The starting design was a 122-residue nanobody set against ChrR, a transcription negative regulator from a Candidatus Rokubacteria bacterium. All structures and outcomes here were computed, and none was measured in a laboratory.

Target sequence, possibly a single domain: MATPPVSIFVEAEKVPWVERRPGVFWKTLWEDADGRHKAVLMRYDKGAVIPRHRHVGDEQIWVLEGAVGDDAGVCTAGNYARRPPGCVHTVTSPSGALVLAVISGPTEPV

Starting nanobody: QVQLQESGGGLVQAGGSLRLSCAASGSIAGAALVGWYRQAPGKEREFVATILRDGLILYADSVKGRFTISRDNAKNTVYLQMNSLKPEDTAVYYCAVDLGVDIDGDYGVSYWGQGTQVTVSS

Co-folded model of the target and the binder:
Amino acid sequence: MATPPVSIFVEAEKVPWVERRPGVFWKTLWEDADGRHKAVLMRYDKGAVIPRHRHVGDEQIWVLEGAVGDDAGVCTAGNYARRPPGCVHTVTSPSGALVLAVISGPTEPV
Amino acid sequence: QVQLQESGGGLVQAGGSLRLSCAASGSIAGAALVGWYRQAPGKEREFVATILRDGLILYADSVKGRFTISRDNAKNTVYLQMNSLKPEDTAVYYCAVDLGVDIDGDYGVSYWGQGTQVTVSS
């Protein structure tokens, strides 16, 4: 006997930051049972860099504060960017950033 | 699995120079990022300089022209040459390495050193 799922509410301020790379922190707000789909807050310290990588999955981001960029452009606060499968880039944040990311699948180093 | 140990910090007068070293206990030759960060008392840790695997070198604006990052892969060592030091460079300096390997489905593996104190007196 199954009941319908209900809304999931998360108090982000109670989720701890985990440093995934030098100067890049995650709070996982939600992930599915096998970890394939995630919603995370990402915080970039000033000067943080995510080294060159390829997206195997899909990533959608909304910048909440500051900006993140790559050689194709810069996404500033209030704006959206999508990293489709196959995208290769180095991500930088000279000013720092706070970003909401919805992630479907992994990245790989190149 | 990789341990990092900084050395070369100390007390120096303004205008002076120091060279920091970061010795790694394992190979860093393929690391996606090696870098230096610093933290002054009561302040957030801040970026100083990095070398990326593709050879790109980045510096914080506050240190450009005065600091030089380099690496010696044979010695598994990263260096920071600091010239024209200023009192505002006073901080604990940390070495960081991001190996950029996928372990158990995670994006990368990163390590930090314990830090070395740099104090610049006027």

Numbering runs sequentially along each chain, not by an antibody scheme. The target's Pro22 sat among the nanobody's Tyr37, Ala96, Asp98, Ser110 and Trp112, while binder Arg45 and Asp98 formed salt bridges with target Glu19 and Arg21. CDR1 rested on the target's Pro51, and CDR2 on its Val49.

## Step 1: positions 33 and 100

With isoleucine in place of Leu33 in CDR1 and leucine in place of Gly100 in CDR3, the nanobody was predicted to bind more weakly than the start. Leu33 had rested on target Pro51, and Gly100 had grazed Arg21 and Pro109. The variant had no reliable pose to explain the loss, and the start remained the working design.

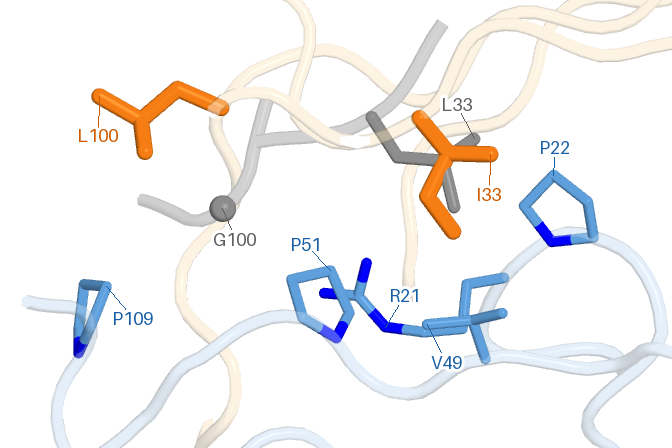
Isoleucine at 33 and leucine at 100 near target Arg21, Pro51 and Pro109, with old side chains gray, new ones orange and target residues blue. The close-ups each come from a single predicted structure, whose polar contacts are dashed; only those that persist from model to model count as bonds in the text.

## Step 2: positions 98 and 107

Alanine in place of Asp98 and tryptophan in place of Tyr107, both in CDR3, made predicted binding poorer, and neither was kept. Tyr107 had lain against target Trp26. Alanine cannot reproduce Asp98's salt bridge to target Arg21, a plausible cost, though the variant's placement was uncertain.

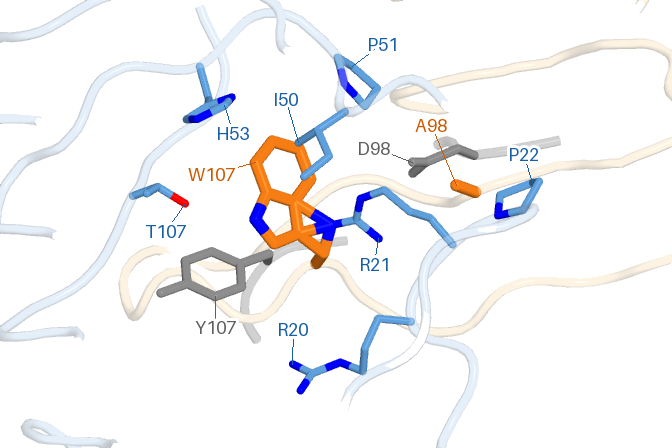
Alanine at 98 and tryptophan at 107, with target Arg20, Arg21 and Pro22.

## Step 3: positions 52 and 53

The CDR2 variant with phenylalanine in place of Leu52 and tyrosine in place of Arg53 was modelled as a compromised binder and dropped. Leu52 had covered target Val49, and Arg53 had hydrogen-bonded to the backbone of target Val110. The rings may have been too bulky, but no dependable pose showed this.

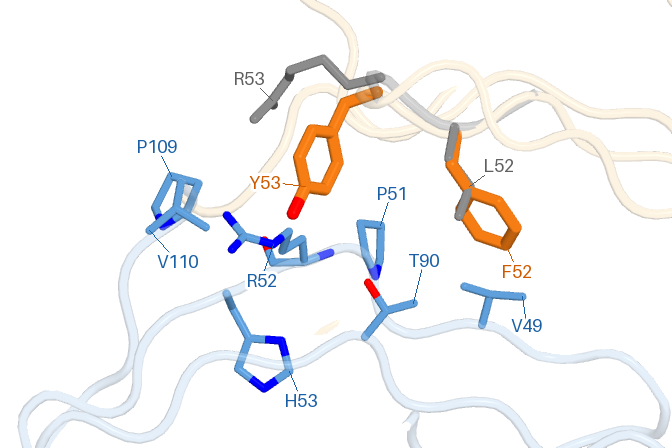
Phenylalanine at 52 and tyrosine at 53, laid onto the earlier pose beside target Val49 and Val110.

## Step 4: positions 32 and 98

Isoleucine in place of Ala32 in CDR1 and tryptophan in place of Asp98 were expected to weaken binding, and were left behind. Ala32 had met target Pro51, and the charge facing target Arg21 was again removed. Without a trustworthy pose, crowding and lost charge could not be told apart.

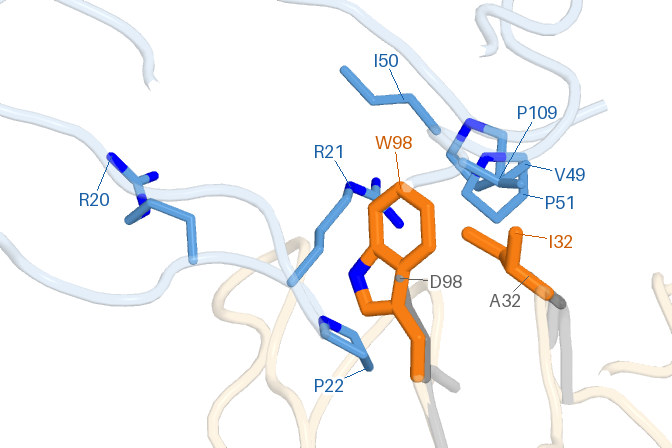
Isoleucine at 32 and tryptophan at 98, laid onto the earlier pose beside target Arg21, Pro22 and Pro51.

## Step 5: positions 53 and 110

With isoleucine in place of both Arg53 and Ser110, predicted binding was better, and this became the working design. In CDR3, Ile110 extended serine's contact with target Pro22 to Arg20 and Arg21, plausibly burying more nonpolar surface. Ile53 found no steady partner and Leu33 eased off target Pro51, so the pair gained despite losing that packing and Arg53's hydrogen bond.

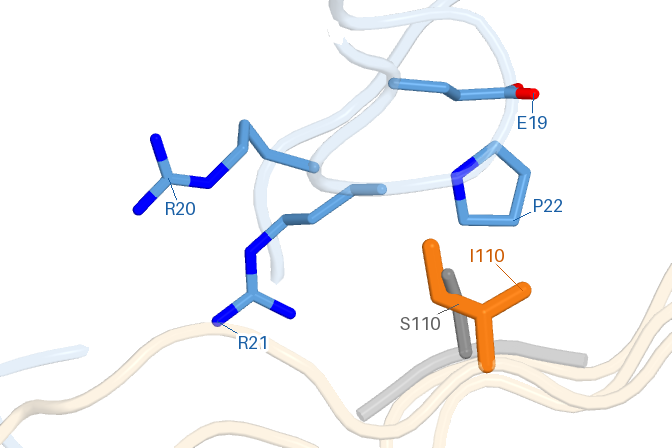
Isoleucine in place of Ser110, with target Glu19 through Pro22.

## Step 6: positions 33 and 110

Isoleucine in place of Leu33 with arginine in place of Ile110 gave a severely compromised binder in the prediction, and was discarded. Leu33 had only skimmed the target, whereas Ile110 had lain along its Arg20, Arg21 and Pro22. No firm pose emerged, but a positive charge beside those arginines was a reasonable suspect.

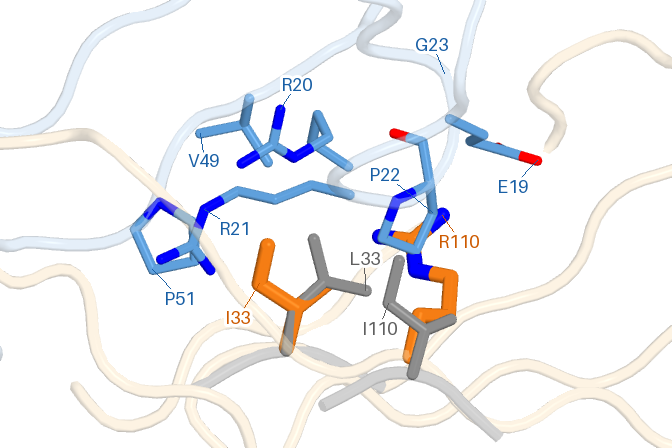
Isoleucine at 33 and arginine at 110, laid onto the earlier pose near target Arg20, Arg21 and Pro51.

## Step 7: positions 100 and 107

Threonine in place of Gly100 and proline in place of Tyr107 were predicted to strengthen binding, and both were carried forward. Thr100 settled against target Arg21, which glycine had hardly reached. Pro107 exchanged tyrosine's contacts with target Arg20 and Trp26 for Val18. Both substitutions restrict the backbone and may have steadied CDR3.

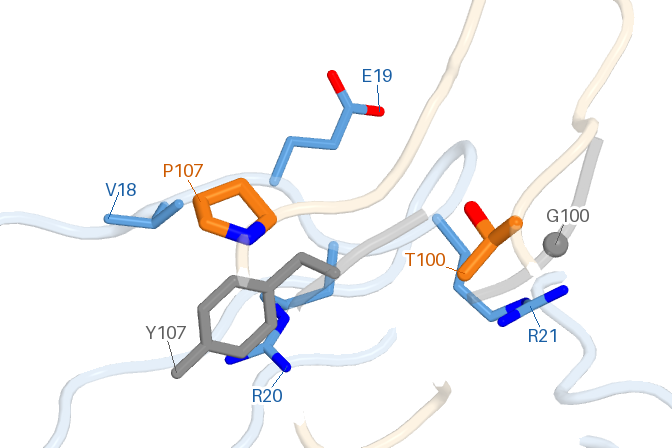
Threonine at 100 and proline at 107 near target Val18 and Arg21, with the old binder laid onto the new pose.

## Step 8: positions 54 and 100

With glutamine in place of Asp54 in CDR2 and tyrosine in place of Thr100, computed binding was poorer, and the working design stood. Gln54 closed on target Arg52. Tyr100 kept target Arg21, reached His53 and Pro109, and hydrogen-bonded to Thr107. Binder Leu58 came off target Val49, but otherwise the contacts did not explain the decline.

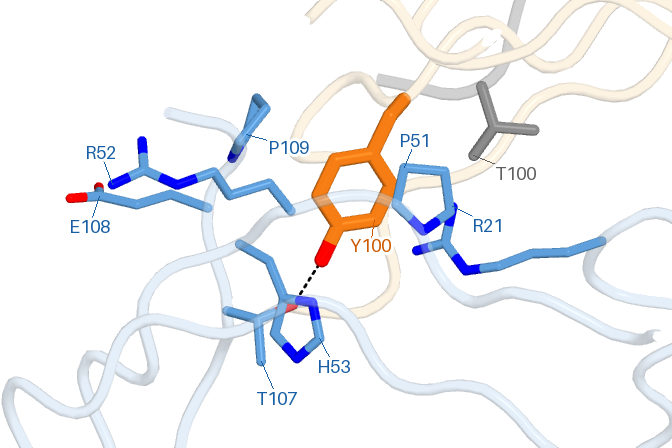
Tyrosine in place of Thr100, with target Arg21, His53, Thr107 and Pro109.

## Step 9: positions 104 and 105

The CDR3 variant with asparagine in place of Asp104 and serine in place of Gly105 was modelled as an improved binder and adopted. Position 104 traded hydrogen bonding with target Thr107 for a backbone bond to Lys38 and packing against the target's Ile103, a nonpolar neighbour that may prefer an uncharged partner. Ser105 lost glycine's backbone bond to target Arg20. Elsewhere, binder Leu33, Asp54 and Asp102 settled onto target Pro51, Arg52 and Pro106, respectively.

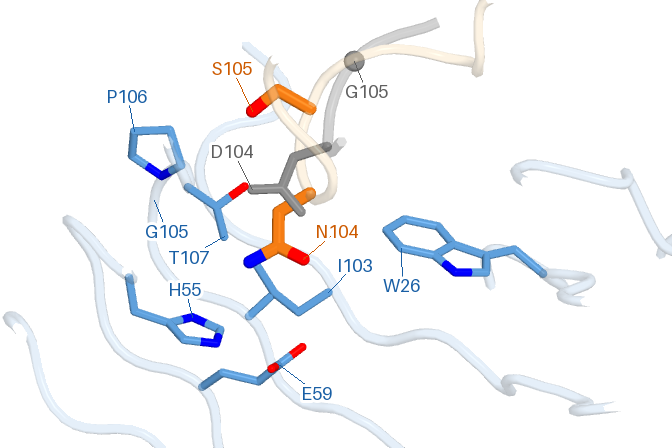
Asparagine at 104 and serine at 105, with target Trp26, Ile103 and Thr107.

## Step 10: positions 54 and 102

Glutamine in place of Asp54 and lysine in place of CDR3's Asp102 were expected to give weaker binding, and were not retained. Gln54 added a hydrogen bond to the backbone of target Val110. That apparently failed to offset losing Asp102's packing on target Pro106 and hydrogen bonds to Thr107, along with Asn104's bond to target Lys38.

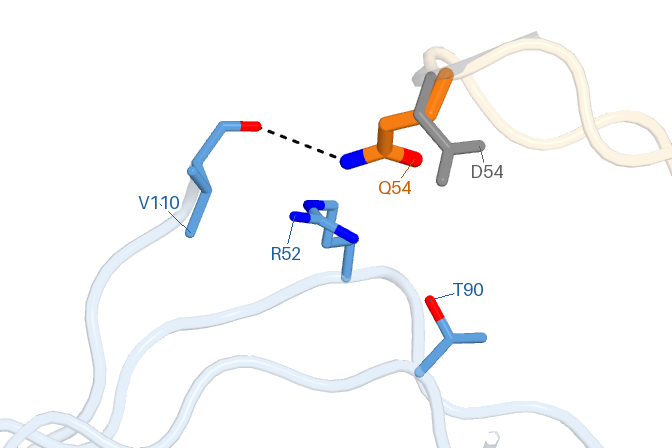
Glutamine in place of Asp54, with target Arg52, Thr90 and Val110.

## Step 11: positions 32 and 102

With leucine in place of Ala32 and serine in place of Asp102, predicted binding was poorer, so neither stayed. Leu32 reached target Pro109 as well as Pro51, but Ser102, perhaps too short, made no hydrogen bond to target Thr107. Binder Leu33, Asp54 and Val101 also lost packing.

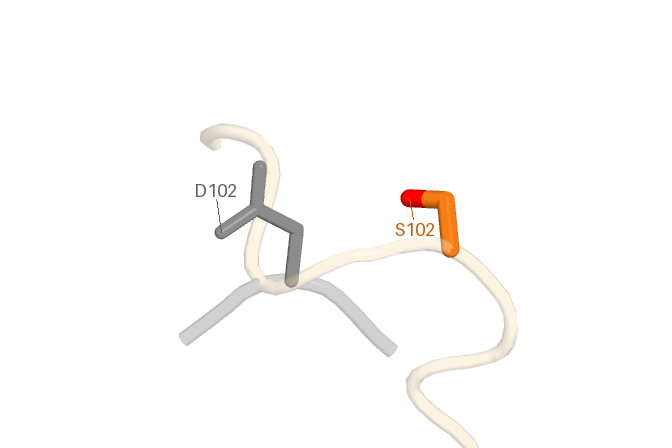
Serine in place of Asp102, with the old binder laid onto the new pose.

## Step 12: positions 58 and 105

Proline in place of both Leu58 in CDR2 and Ser105 yielded a badly compromised binder in the model, and was set aside. Pro58 scarcely reached target Val49, which leucine had covered, and position 105 remained peripheral. Binder Asp54 gained a hydrogen bond to target Thr90, but Asp102 loosened its hold on target Pro106 and Thr107, and binder Ile103 left target Ile50. The prolines may have distorted the backbone.

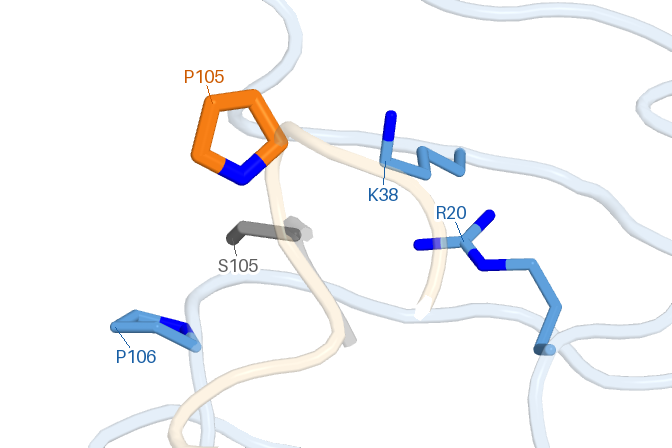
Proline in place of Ser105, with target Arg20, Lys38 and Pro106.

## Step 13: positions 104 and 108

Isoleucine in place of Asn104 and valine in place of Gly108 were predicted to give stronger binding, and joined the working design. Ile104 gave up the backbone bond to target Lys38 and nestled among the target's Trp26, Lys38, Ile103 and Pro106, a largely nonpolar patch that seemed suited to it. Val108 leaned on target Arg20, which glycine had only brushed. The backbones of binder Thr100 and Val101 gained hydrogen bonds to target Arg21, although binder Asp54 and Ile103 shed some contacts.

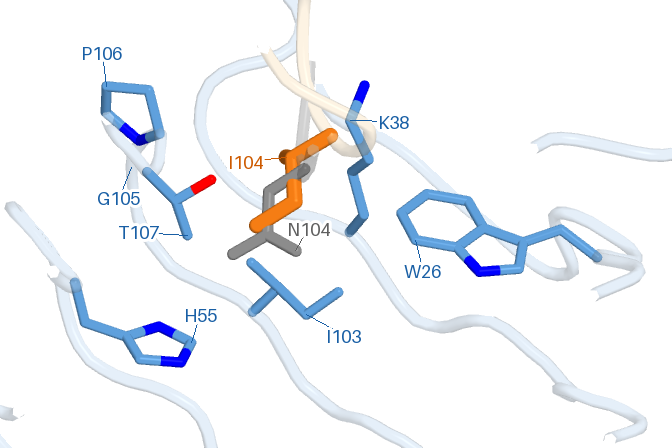
Isoleucine in place of Asn104, with target Trp26, Lys38, Ile103 and Pro106.

## Step 14: positions 54 and 102

With asparagine in place of Asp54 and isoleucine in place of Asp102, expected binding was far poorer, and the pair was dropped. Asp54 had been marginal, whereas Asp102 had hydrogen-bonded to target Thr107, which an isoleucine side chain cannot do. That seemed the likelier cause, though the variant could not be placed reliably.

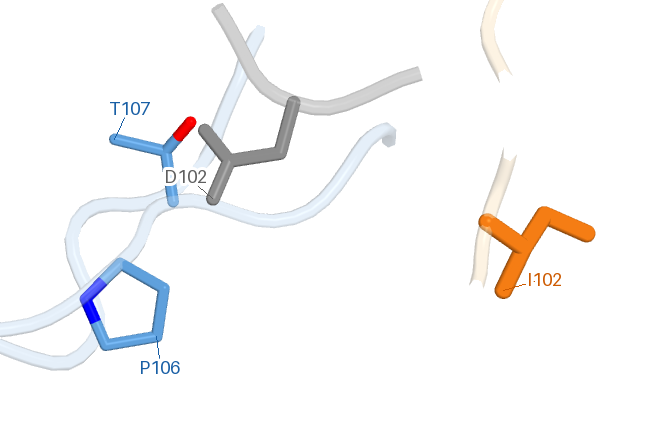
Isoleucine in place of Asp102, laid onto the earlier pose beside target Pro106 and Thr107.

## Step 15: positions 58 and 98

The variant with phenylalanine in place of Leu58 and tyrosine in place of Asp98 was computed to be a heavily compromised binder, and went no further. Rings replaced both the leucine on target Val49 and the acid paired with target Arg21. No credible pose resulted, and either change could have been responsible.

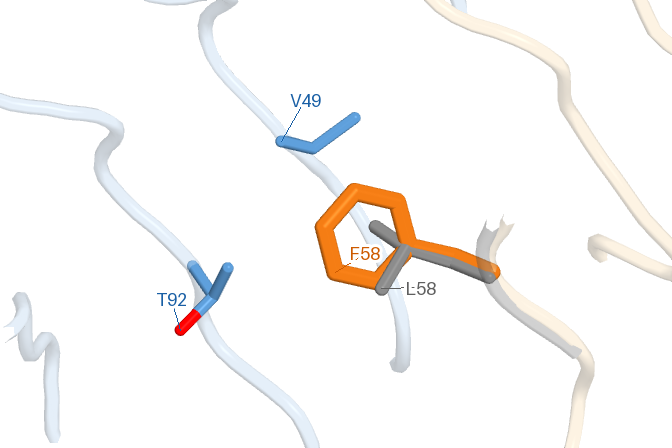
Phenylalanine in place of Leu58, laid onto the earlier pose beside target Val49 and Thr92.

## Step 16: positions 54 and 102

Arginine in place of both Asp54 and Asp102 was predicted to make binding far weaker than in the working design. Arg54 brought like charge close to target Arg52, probably a repulsive contact. Arg102 lay along target Thr107, Glu108 and Pro109 without aspartate's hydrogen bonds.

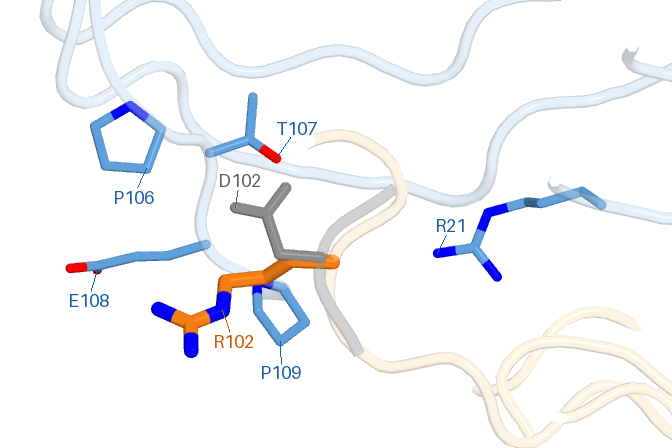
Arginine in place of Asp102, with target Arg21 and Pro106 through Pro109.

## The resulting design and the target's preferences

The best design came from step 13 and carried Ile53, Thr100, Ile104, Ser105, Pro107, Val108 and Ile110. Its interface was confidently modelled, and its predicted binding was far better than the start's.

Final sequence: QVQLQESGGGLVQAGGSLRLSCAASGSIAGAALVGWYRQAPGKEREFVATILIDGLILYADSVKGRFTISRDNAKNTVYLQMNSLKPEDTAVYYCAVDLTVDIISDPVVIYWGQGTQVTVSS

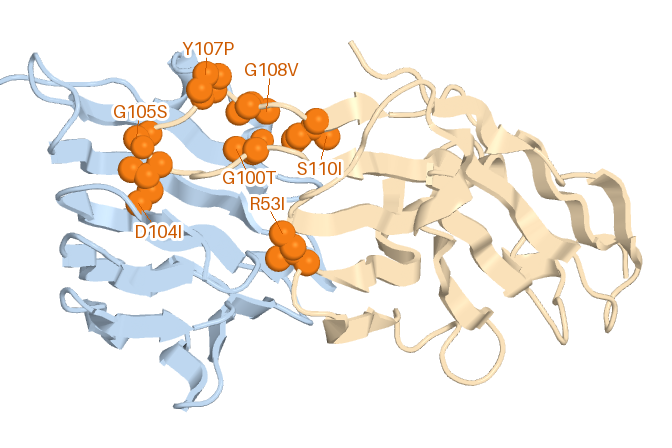
The whole final complex, with the target pale blue, the binder pale orange and side chains that differ from the start as orange spheres.

The predictions favored a binder that gripped the target from Glu19 to Pro22. That meant salt bridges from binder Arg45 and Asp98, aromatic Tyr37 and Trp112 against the proline, and CDR3 backbone hydrogen bonds to the target's arginines. They also favored aliphatic side chains at binder positions 108 and 110 along that stretch, at 103 and 104 by target Trp26, and at 52 and 58 over target Val49. A compact threonine suited position 100, and an aspartate at 102 accepted hydrogen bonds from target Thr107.

The predictions disfavored replacing binder Asp98 or Asp102, putting arginine at 54 or 110 near the target's own arginines, and introducing prolines at 58 and 105. Every variant with a new aromatic side chain also fared worse. Because substitutions always came in pairs, each single-position preference remains an inference.